# Fitting a nanobody to a BrnT family toxin

The nanobody covers a patch of β-strands on a BrnT family toxin from Cyanophyceae, along with the toxin's N-terminal segment and part of a helix near its C-terminus. This surface mixes hydrophobic side chains, charged groups and exposed backbone.

Target sequence: MTIFMQFREFDWDQSKRYSNIEKHRIDFAAVPPIFDGHCLIREDNRQDYQEIRMCLLGQLNGIICYVVYTIRGETCRLISARRANERERRKYQESIPQDGDC

Starting nanobody: EVQLLESGGGEVQPGGSLRLSCAASGFTFRKYWVSWYRQAPGKQREWVSTISIRGYTFYAESVKGRFTISRDNAKNTLYLQMSSLRAEDTAVYYCARLPMIDGWVLRQRNLVWGQGTLVTVKP

This is the structural model for those sequences.
């Protein structure tokens, strides 16, 4: 089954990339694989934004991350990426099939 | 009981148009992301289009520019306007409710499915 929201390309503002590494120790260049796994998404359309942003909770190298992005055609533009906080990690874990049920 | 009931399928010539409908009941329609999927004979079910609770739309590349997804929350109905139809669009089309946890959408598991409606584009 084809999964919706698969992107062919990723881009970002390079100054945002470097500030994200400084603040969160996550390089945007390493983020794209998060979209290939189990993830949760929602719209983040706060009134102070001119374009709709998307939020994602997903797993990247065993670490649950919170990613903000926008969509331009088949391109995902990364805005920020950080480790999930405790509440976000719990929500992500609740969305995964239970290990003991198999 | 959650139900999704598709209608509007039929036979059409290449280049023709059809409008699919999906009547939803048993849940708060306006609070869910909803999608169209399709399954051609002998193939896996594939994603076609999704519309968010705020009305933002997403399309598979194979249908962009030809298909339009929309929703009417007052009528609890999801639509797919299909135009410029091609033989490869022949499939059973399914309405789906995406699973949600506290406003977050889970992309790929535990979808609630409709019964499907057949679209045949004659070669």
């Amino acid at each position: 089954m084809t999964i919706f929201m698969q992107f062919r390309e990723f881009d970002w503002d390079q100054s945002k990339r470097y500030s994200n590494i400084e603040k969160h120790r996550i390089d945007f260049a390493a983020v794209p694989p998060i979209f290939d796994g189990h993830c949760l998404i929602r719209e983040d359309n706060r009134q102070d934004y001119q374009e709709i942003r998307m939020c994602l909770l997903g797993q990247l190298n065993g670490i649950i991350c919170y990613v903000v992005y926008t969509i331009r055609g088949e391109t995902c533009r990364l805005i920020s990426a950080r480790r999930a906080n405790e509440r976000e990690r719990r929500k992500y874990q609740e969305s995964i099939p239970q290990d003991g049920d198999c | 009981e959650v139900q999704l009931l598709e209608s509007g399928g039929g036979e059409v010539q290449p280049g023709g148009s059809l409008r699919l409908s999906c009547a939803a009941s048993g849940f708060t329609f306006r609070k869910y992301w909803v999608s169209w999927y399709r399954q051609a004979p002998g193939k896996q079910r594939e994603w076609v289009s999704t519309i968010s609770i705020r009305g933002y739309t997403f399309y598979a590349e194979s249908v962009k520019g030809r298909f339009t997804i929309s929703r009417d929350n007052a009528k609890n109905t999801l639509y797919l306007q299909m135009s410029s139809l091609r033989a490869e669009d022949t499939a059973v089309y399914y309405c789906a409710r995406l699973p949600m946890i506290d406003g977050w959408v889970l992309r790929q598991r535990n979808l609630v499915w409709g019964q499907g409606t057949l679209v045949t584009v004659k070669p």

Structures and outcomes alike are computed, not measured, with each effect inferred by comparing predicted interfaces. Numbering is sequential along each chain rather than by an antibody scheme, and residues belong to the nanobody unless marked as the target's.

## 1. W33→L

In CDR1, W33 rests against target F4, I41, E43 and M54. Substituting leucine is predicted to be very damaging. L33 keeps only target F4, probably because it cannot span the patch that the broad indole ring covers.

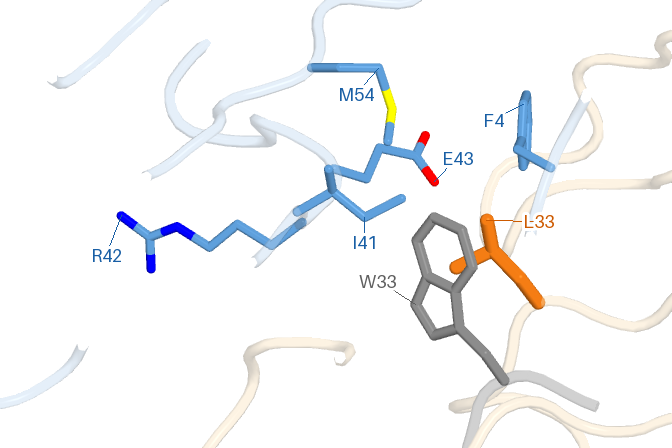
W33→L near target F4, I41, E43 and M54, with the old side chain gray, the new one orange and target residues blue. Only one of the repeated predictions is pictured each time, with dashes for its possible hydrogen bonds; only those that persist from model to model count as bonds in the text.

## 2. S52→R/L98→M/W104→Q

S52 in CDR2 hydrogen-bonds to target E43. In CDR3, L98 touches target F4, while W104 nestles among target L40, I41, R42, C55, L56, L57, Y66 and K91. Predicted affinity is far lower than for the starting design. No reliable pose emerges, so contacts cannot explain the result, though losing tryptophan's extensive packing may contribute.

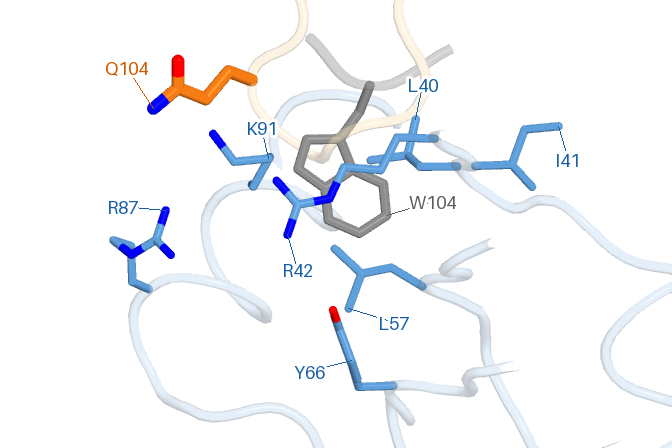
W104→Q, overlaid on the earlier pose, near target L40, I41, R42, L57 and K91.

## 3. V105→Y/R107→K

V105 in CDR3 touches target I41 and pairs with its backbone. R107 hydrogen-bonds to the backbone of target F4, M5, F35 and G37. This candidate is computed to be unfavorable. Y105 preserves the backbone pairing, but K107 retains only the bond to target F35. The missing bonds may matter here, although neither mutation is isolated.

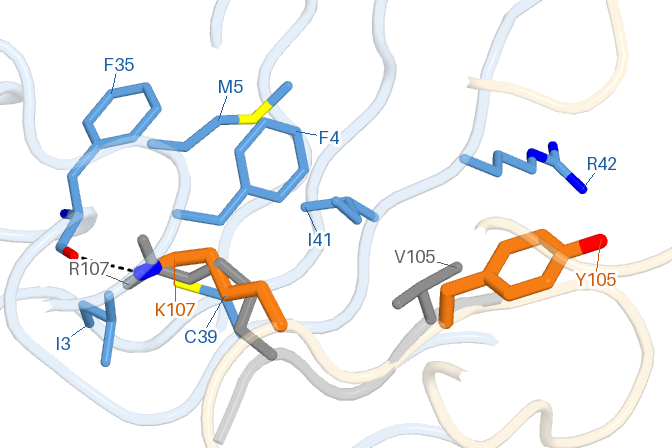
V105→Y/R107→K beside target F4, M5, F35, C39 and I41.

## 4. S52→Y

Tyrosine replaces the small serine bonded to target E43. The mutation is predicted to diminish binding sharply. Y52 lies against target E43, I52 and M54 but lacks the hydrogen bond, suggesting that bulk is a poor substitute for a well-placed hydroxyl.

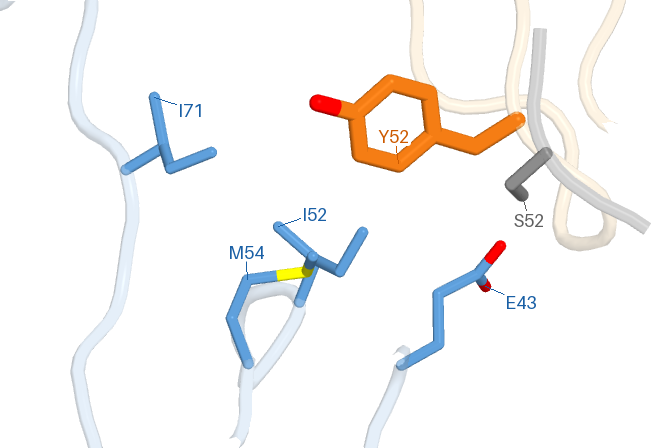
S52→Y among target E43, I52, M54 and I71.

## 5. S52→R

Arginine now replaces the same serine, putting a positive charge near target E43. It is predicted to be strongly deleterious, and the nanobody cannot be placed with confidence. The side chain is probably too large for the site despite its complementary charge. This mutation alone could account for candidate 2.

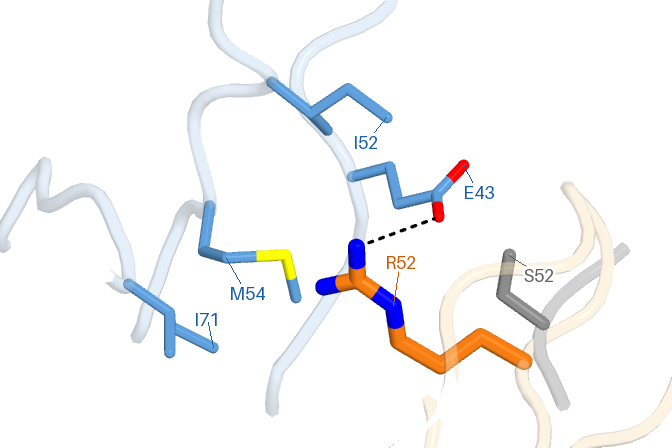
S52→R with target E43, I52, M54 and I71.

## 6. V105→Y/L106→I/R107→K

The mutations of candidate 3 return, joined by a change to L106, which contacts target L40. Predicted affinity is lower than for the starting design. I106 keeps that contact and K107 pairs with the backbone of target C39, yet the bonds to target F4, M5 and G37 are again absent, a possible source of the penalty.

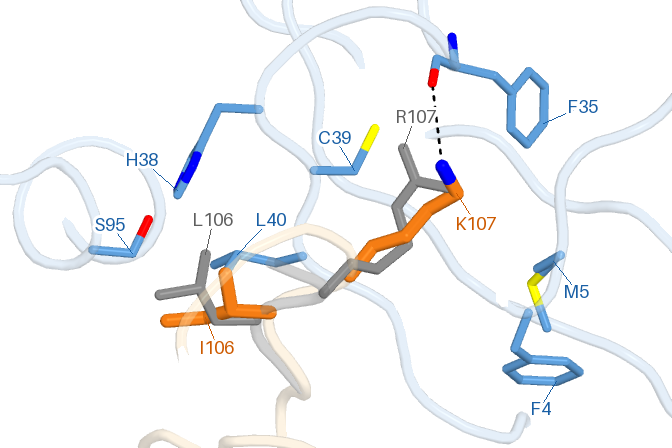
L106→I/R107→K near target F4, M5, F35, C39 and L40.

## 7. D102→Q/W104→D/R107→F

These CDR3 mutations alter D102, which forms a salt bridge with target K91, the tryptophan lodged against the target's strands, and the arginine bonded to its backbone. The combination is computed to be highly unfavorable. No dependable pose is available to explain why, but burying aspartate in tryptophan's largely hydrophobic site would likely be costly.

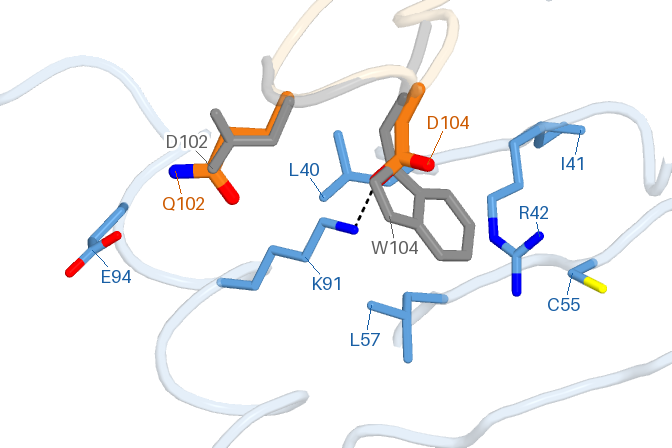
D102→Q/W104→D with target L40, I41, R42, L57 and K91.

## 8. D102→F/W104→F

Phenylalanine replaces both the aspartate paired with target K91 and the tryptophan beside target L40 and L57. The pair is predicted to be damaging. The nanobody shifts, leaving F104 against target I41 alone and F102 just grazing it. Either the lost salt bridge or the smaller ring might loosen the loop's hold.

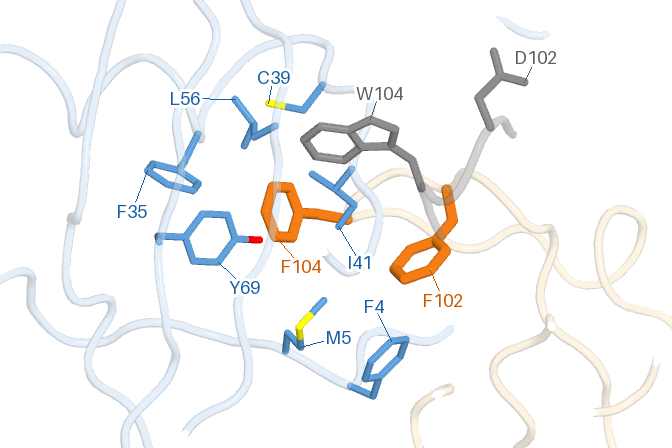
D102→F/W104→F near target F4, C39, I41 and L56, with the old binder overlaid on the new pose.

## 9. Y56→N/R109→E

Y56 in CDR2 leans on target I52, and R109 in CDR3 on target P97. These mutations are predicted to boost binding, and both carry forward in the best design so far. The old contacts persist, while N56 adds a hydrogen bond to target E43 and E109 adds one to target H38. Either could underlie the gain.

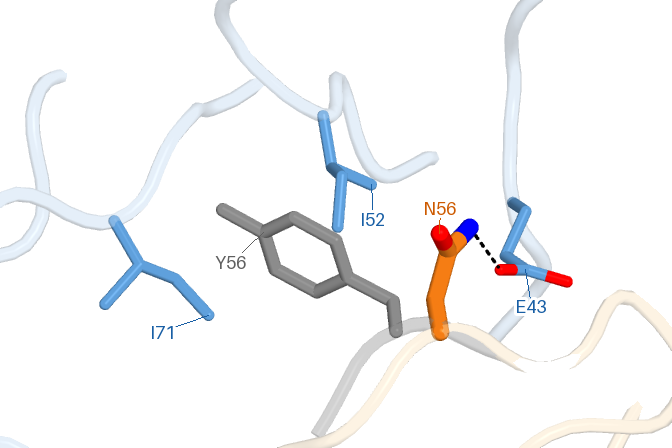
Y56→N beside target E43, I52 and I71.

## 10. W104→S/Q108→F/N110→V

W104 sits against the target's strands, while farther along CDR3, Q108 touches target I3 and N110 brushes target P97. Relative to candidate 9, predicted affinity is much lower. The pose is too uncertain to interpret, although serine would presumably leave most of tryptophan's site empty.

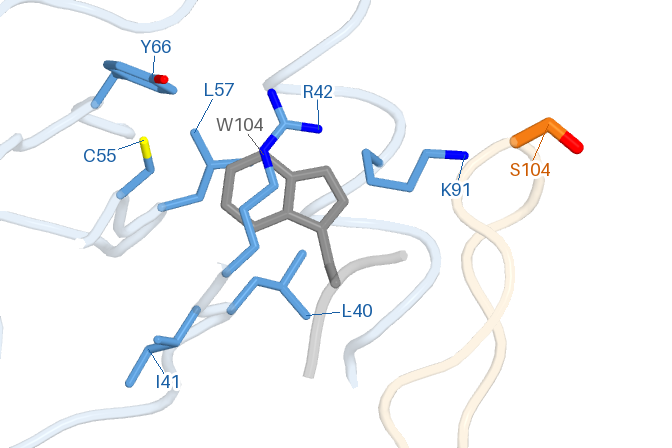
W104→S, overlaid on the earlier pose, near target L40, I41, C55, L57 and Y66.

## 11. L98→S/Q108→H/N110→I

L98 and N110 only skim target F4 and P97, respectively, while Q108 contacts target I3. Changing all three is predicted to be severely deleterious. H108 bonds to the backbone of target G37, but S98 and I110 find no stable partners. Framework contacts with target M1 and T2 also disappear, so the harm may be indirect.

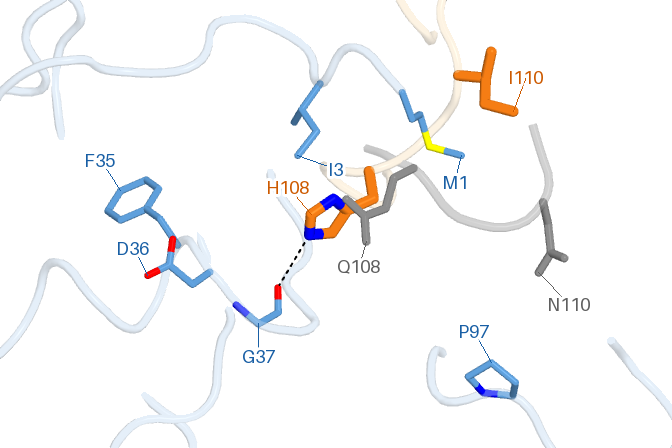
Q108→H/N110→I near target M1, I3, G37 and P97.

## 12. T50→W/S52→N/V105→E

T50 in CDR2 touches target F4, S52 bonds to target E43, and V105 pairs with the backbone of target I41. This candidate is computed to be very unfavorable and yields no trustworthy pose. Crowding in CDR2 is plausible, but the individual effects cannot be separated.

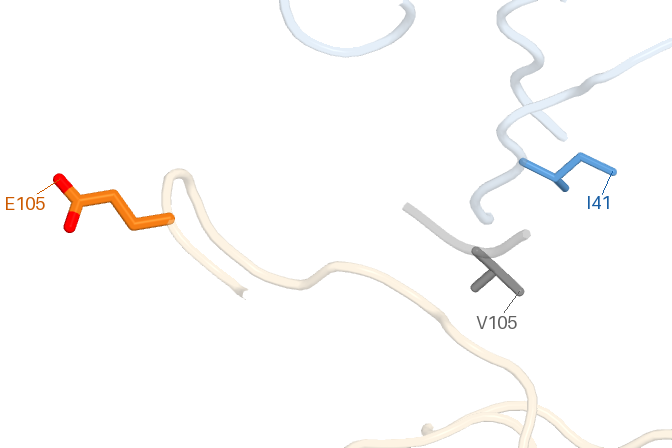
V105→E, overlaid on the earlier pose, beside target I41.

## 13. N56→K/R107→I

N56 hydrogen-bonds to target E43, and R107 to the backbone of target M5, F35 and G37. Replacing both is predicted to diminish binding. K56 still touches target I52, and I107 contacts target T2, M5, C39 and I41, with a backbone bond to C39. The original side-chain hydrogen bonds vanish, and the new contacts apparently do not compensate.

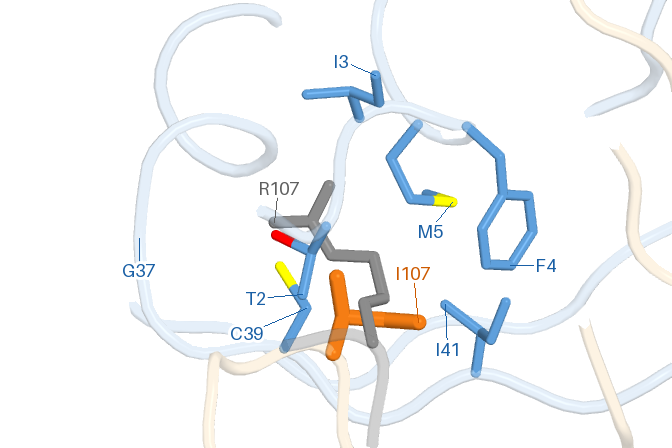
R107→I among target T2, M5, G37, C39 and I41.

## 14. G103→D/L106→I/R107→K

G103 in CDR3 lightly contacts target I41 and R42, L106 rests on target L40, and R107 bonds to the target's backbone. The set is predicted to be beneficial relative to candidate 9, so all three join the best design so far.

D103 forms a salt bridge with target R42, I106 also reaches target S95, and K107 bonds to the backbone of target M5, F35 and C39. The salt bridge is an appealing explanation, but G103→D is not tested alone.

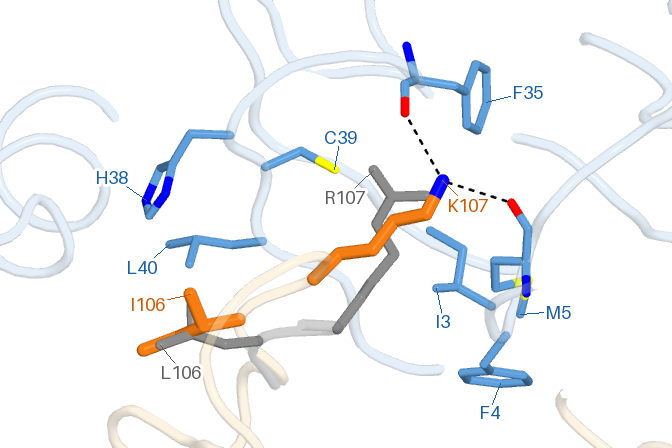
L106→I/R107→K beside target M5, F35, H38, C39 and L40.

## 15. V105→Y

Valine, paired through its backbone with target I41, becomes tyrosine. Predicted affinity is higher than for candidate 14, and the mutation is kept. Y105 maintains the pairing and settles against target F4 and I41, probably burying more hydrophobic surface. All the mutations of the unfavorable candidate 6 are now present, suggesting that their value depends on the surrounding sequence.

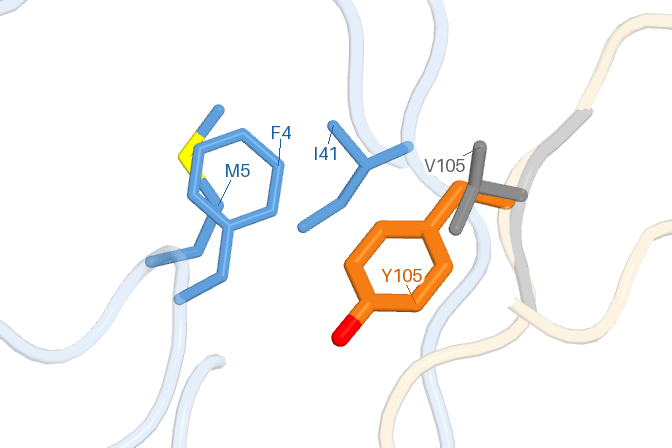
V105→Y next to target F4, M5 and I41.

## 16. S52→D/W104→Y/Y105→F

S52 bonds to target E43, W104 spans the strands and target K91, and Y105 covers target F4 and I41. Against candidate 15, this combination is predicted to be highly damaging. Without a credible pose the cause is unclear, though aspartate could repel target E43 and tyrosine may underfill tryptophan's site.

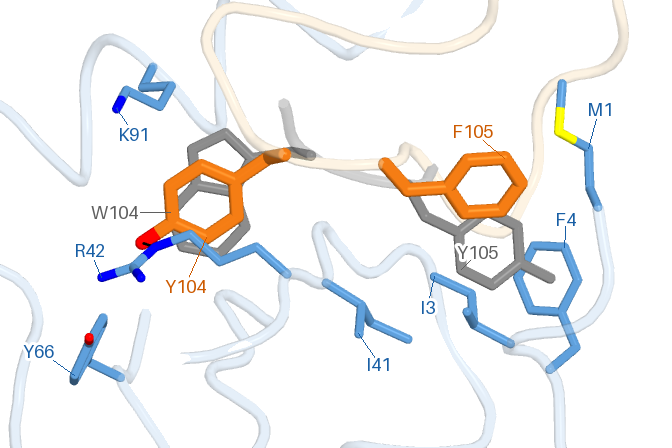
W104→Y/Y105→F near target F4, I41, R42, Y66 and K91.

## The resulting design

Candidate 15 is the overall best, carrying Y56→N/G103→D/V105→Y/L106→I/R107→K/R109→E. Its interface is confidently modelled, and its predicted affinity is far higher than the starting design's.

Final sequence: EVQLLESGGGEVQPGGSLRLSCAASGFTFRKYWVSWYRQAPGKQREWVSTISIRGNTFYAESVKGRFTISRDNAKNTLYLQMSSLRAEDTAVYYCARLPMIDDWYIKQENLVWGQGTLVTVKP

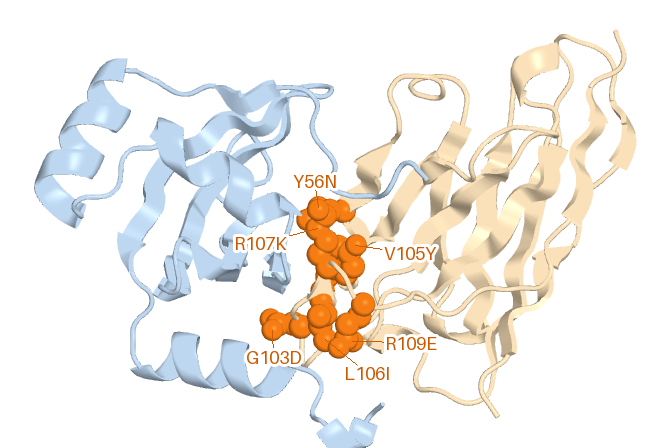
The final complex, with the target pale blue, the nanobody pale orange and mutated side chains as orange spheres.

## What this target wants from a binder

The predictions favor large aromatic side chains on the hydrophobic patches: W33 over target F4 and M54, Y105 over target F4 and I41, and W104 among target L40, C55 and L57. Every candidate replacing W104 fares worse, although each carries other mutations too.

Around target E43, they favor compact hydrogen-bonding residues, S52 and probably N56. The preferred CDR3 places acidic D102, D103 and E109 opposite target K91, R42 and H38, with a long, positively charged donor at 107 reaching the target's backbone. These CDR3 preferences rest on combined mutations. Framework residues, including Y37 and W47, hold the target's N-terminal segment but were not varied.

The predictions argue against shrinking W33 to leucine or adding bulk at 52 and, more tentatively, against replacing W104 or making 107 hydrophobic.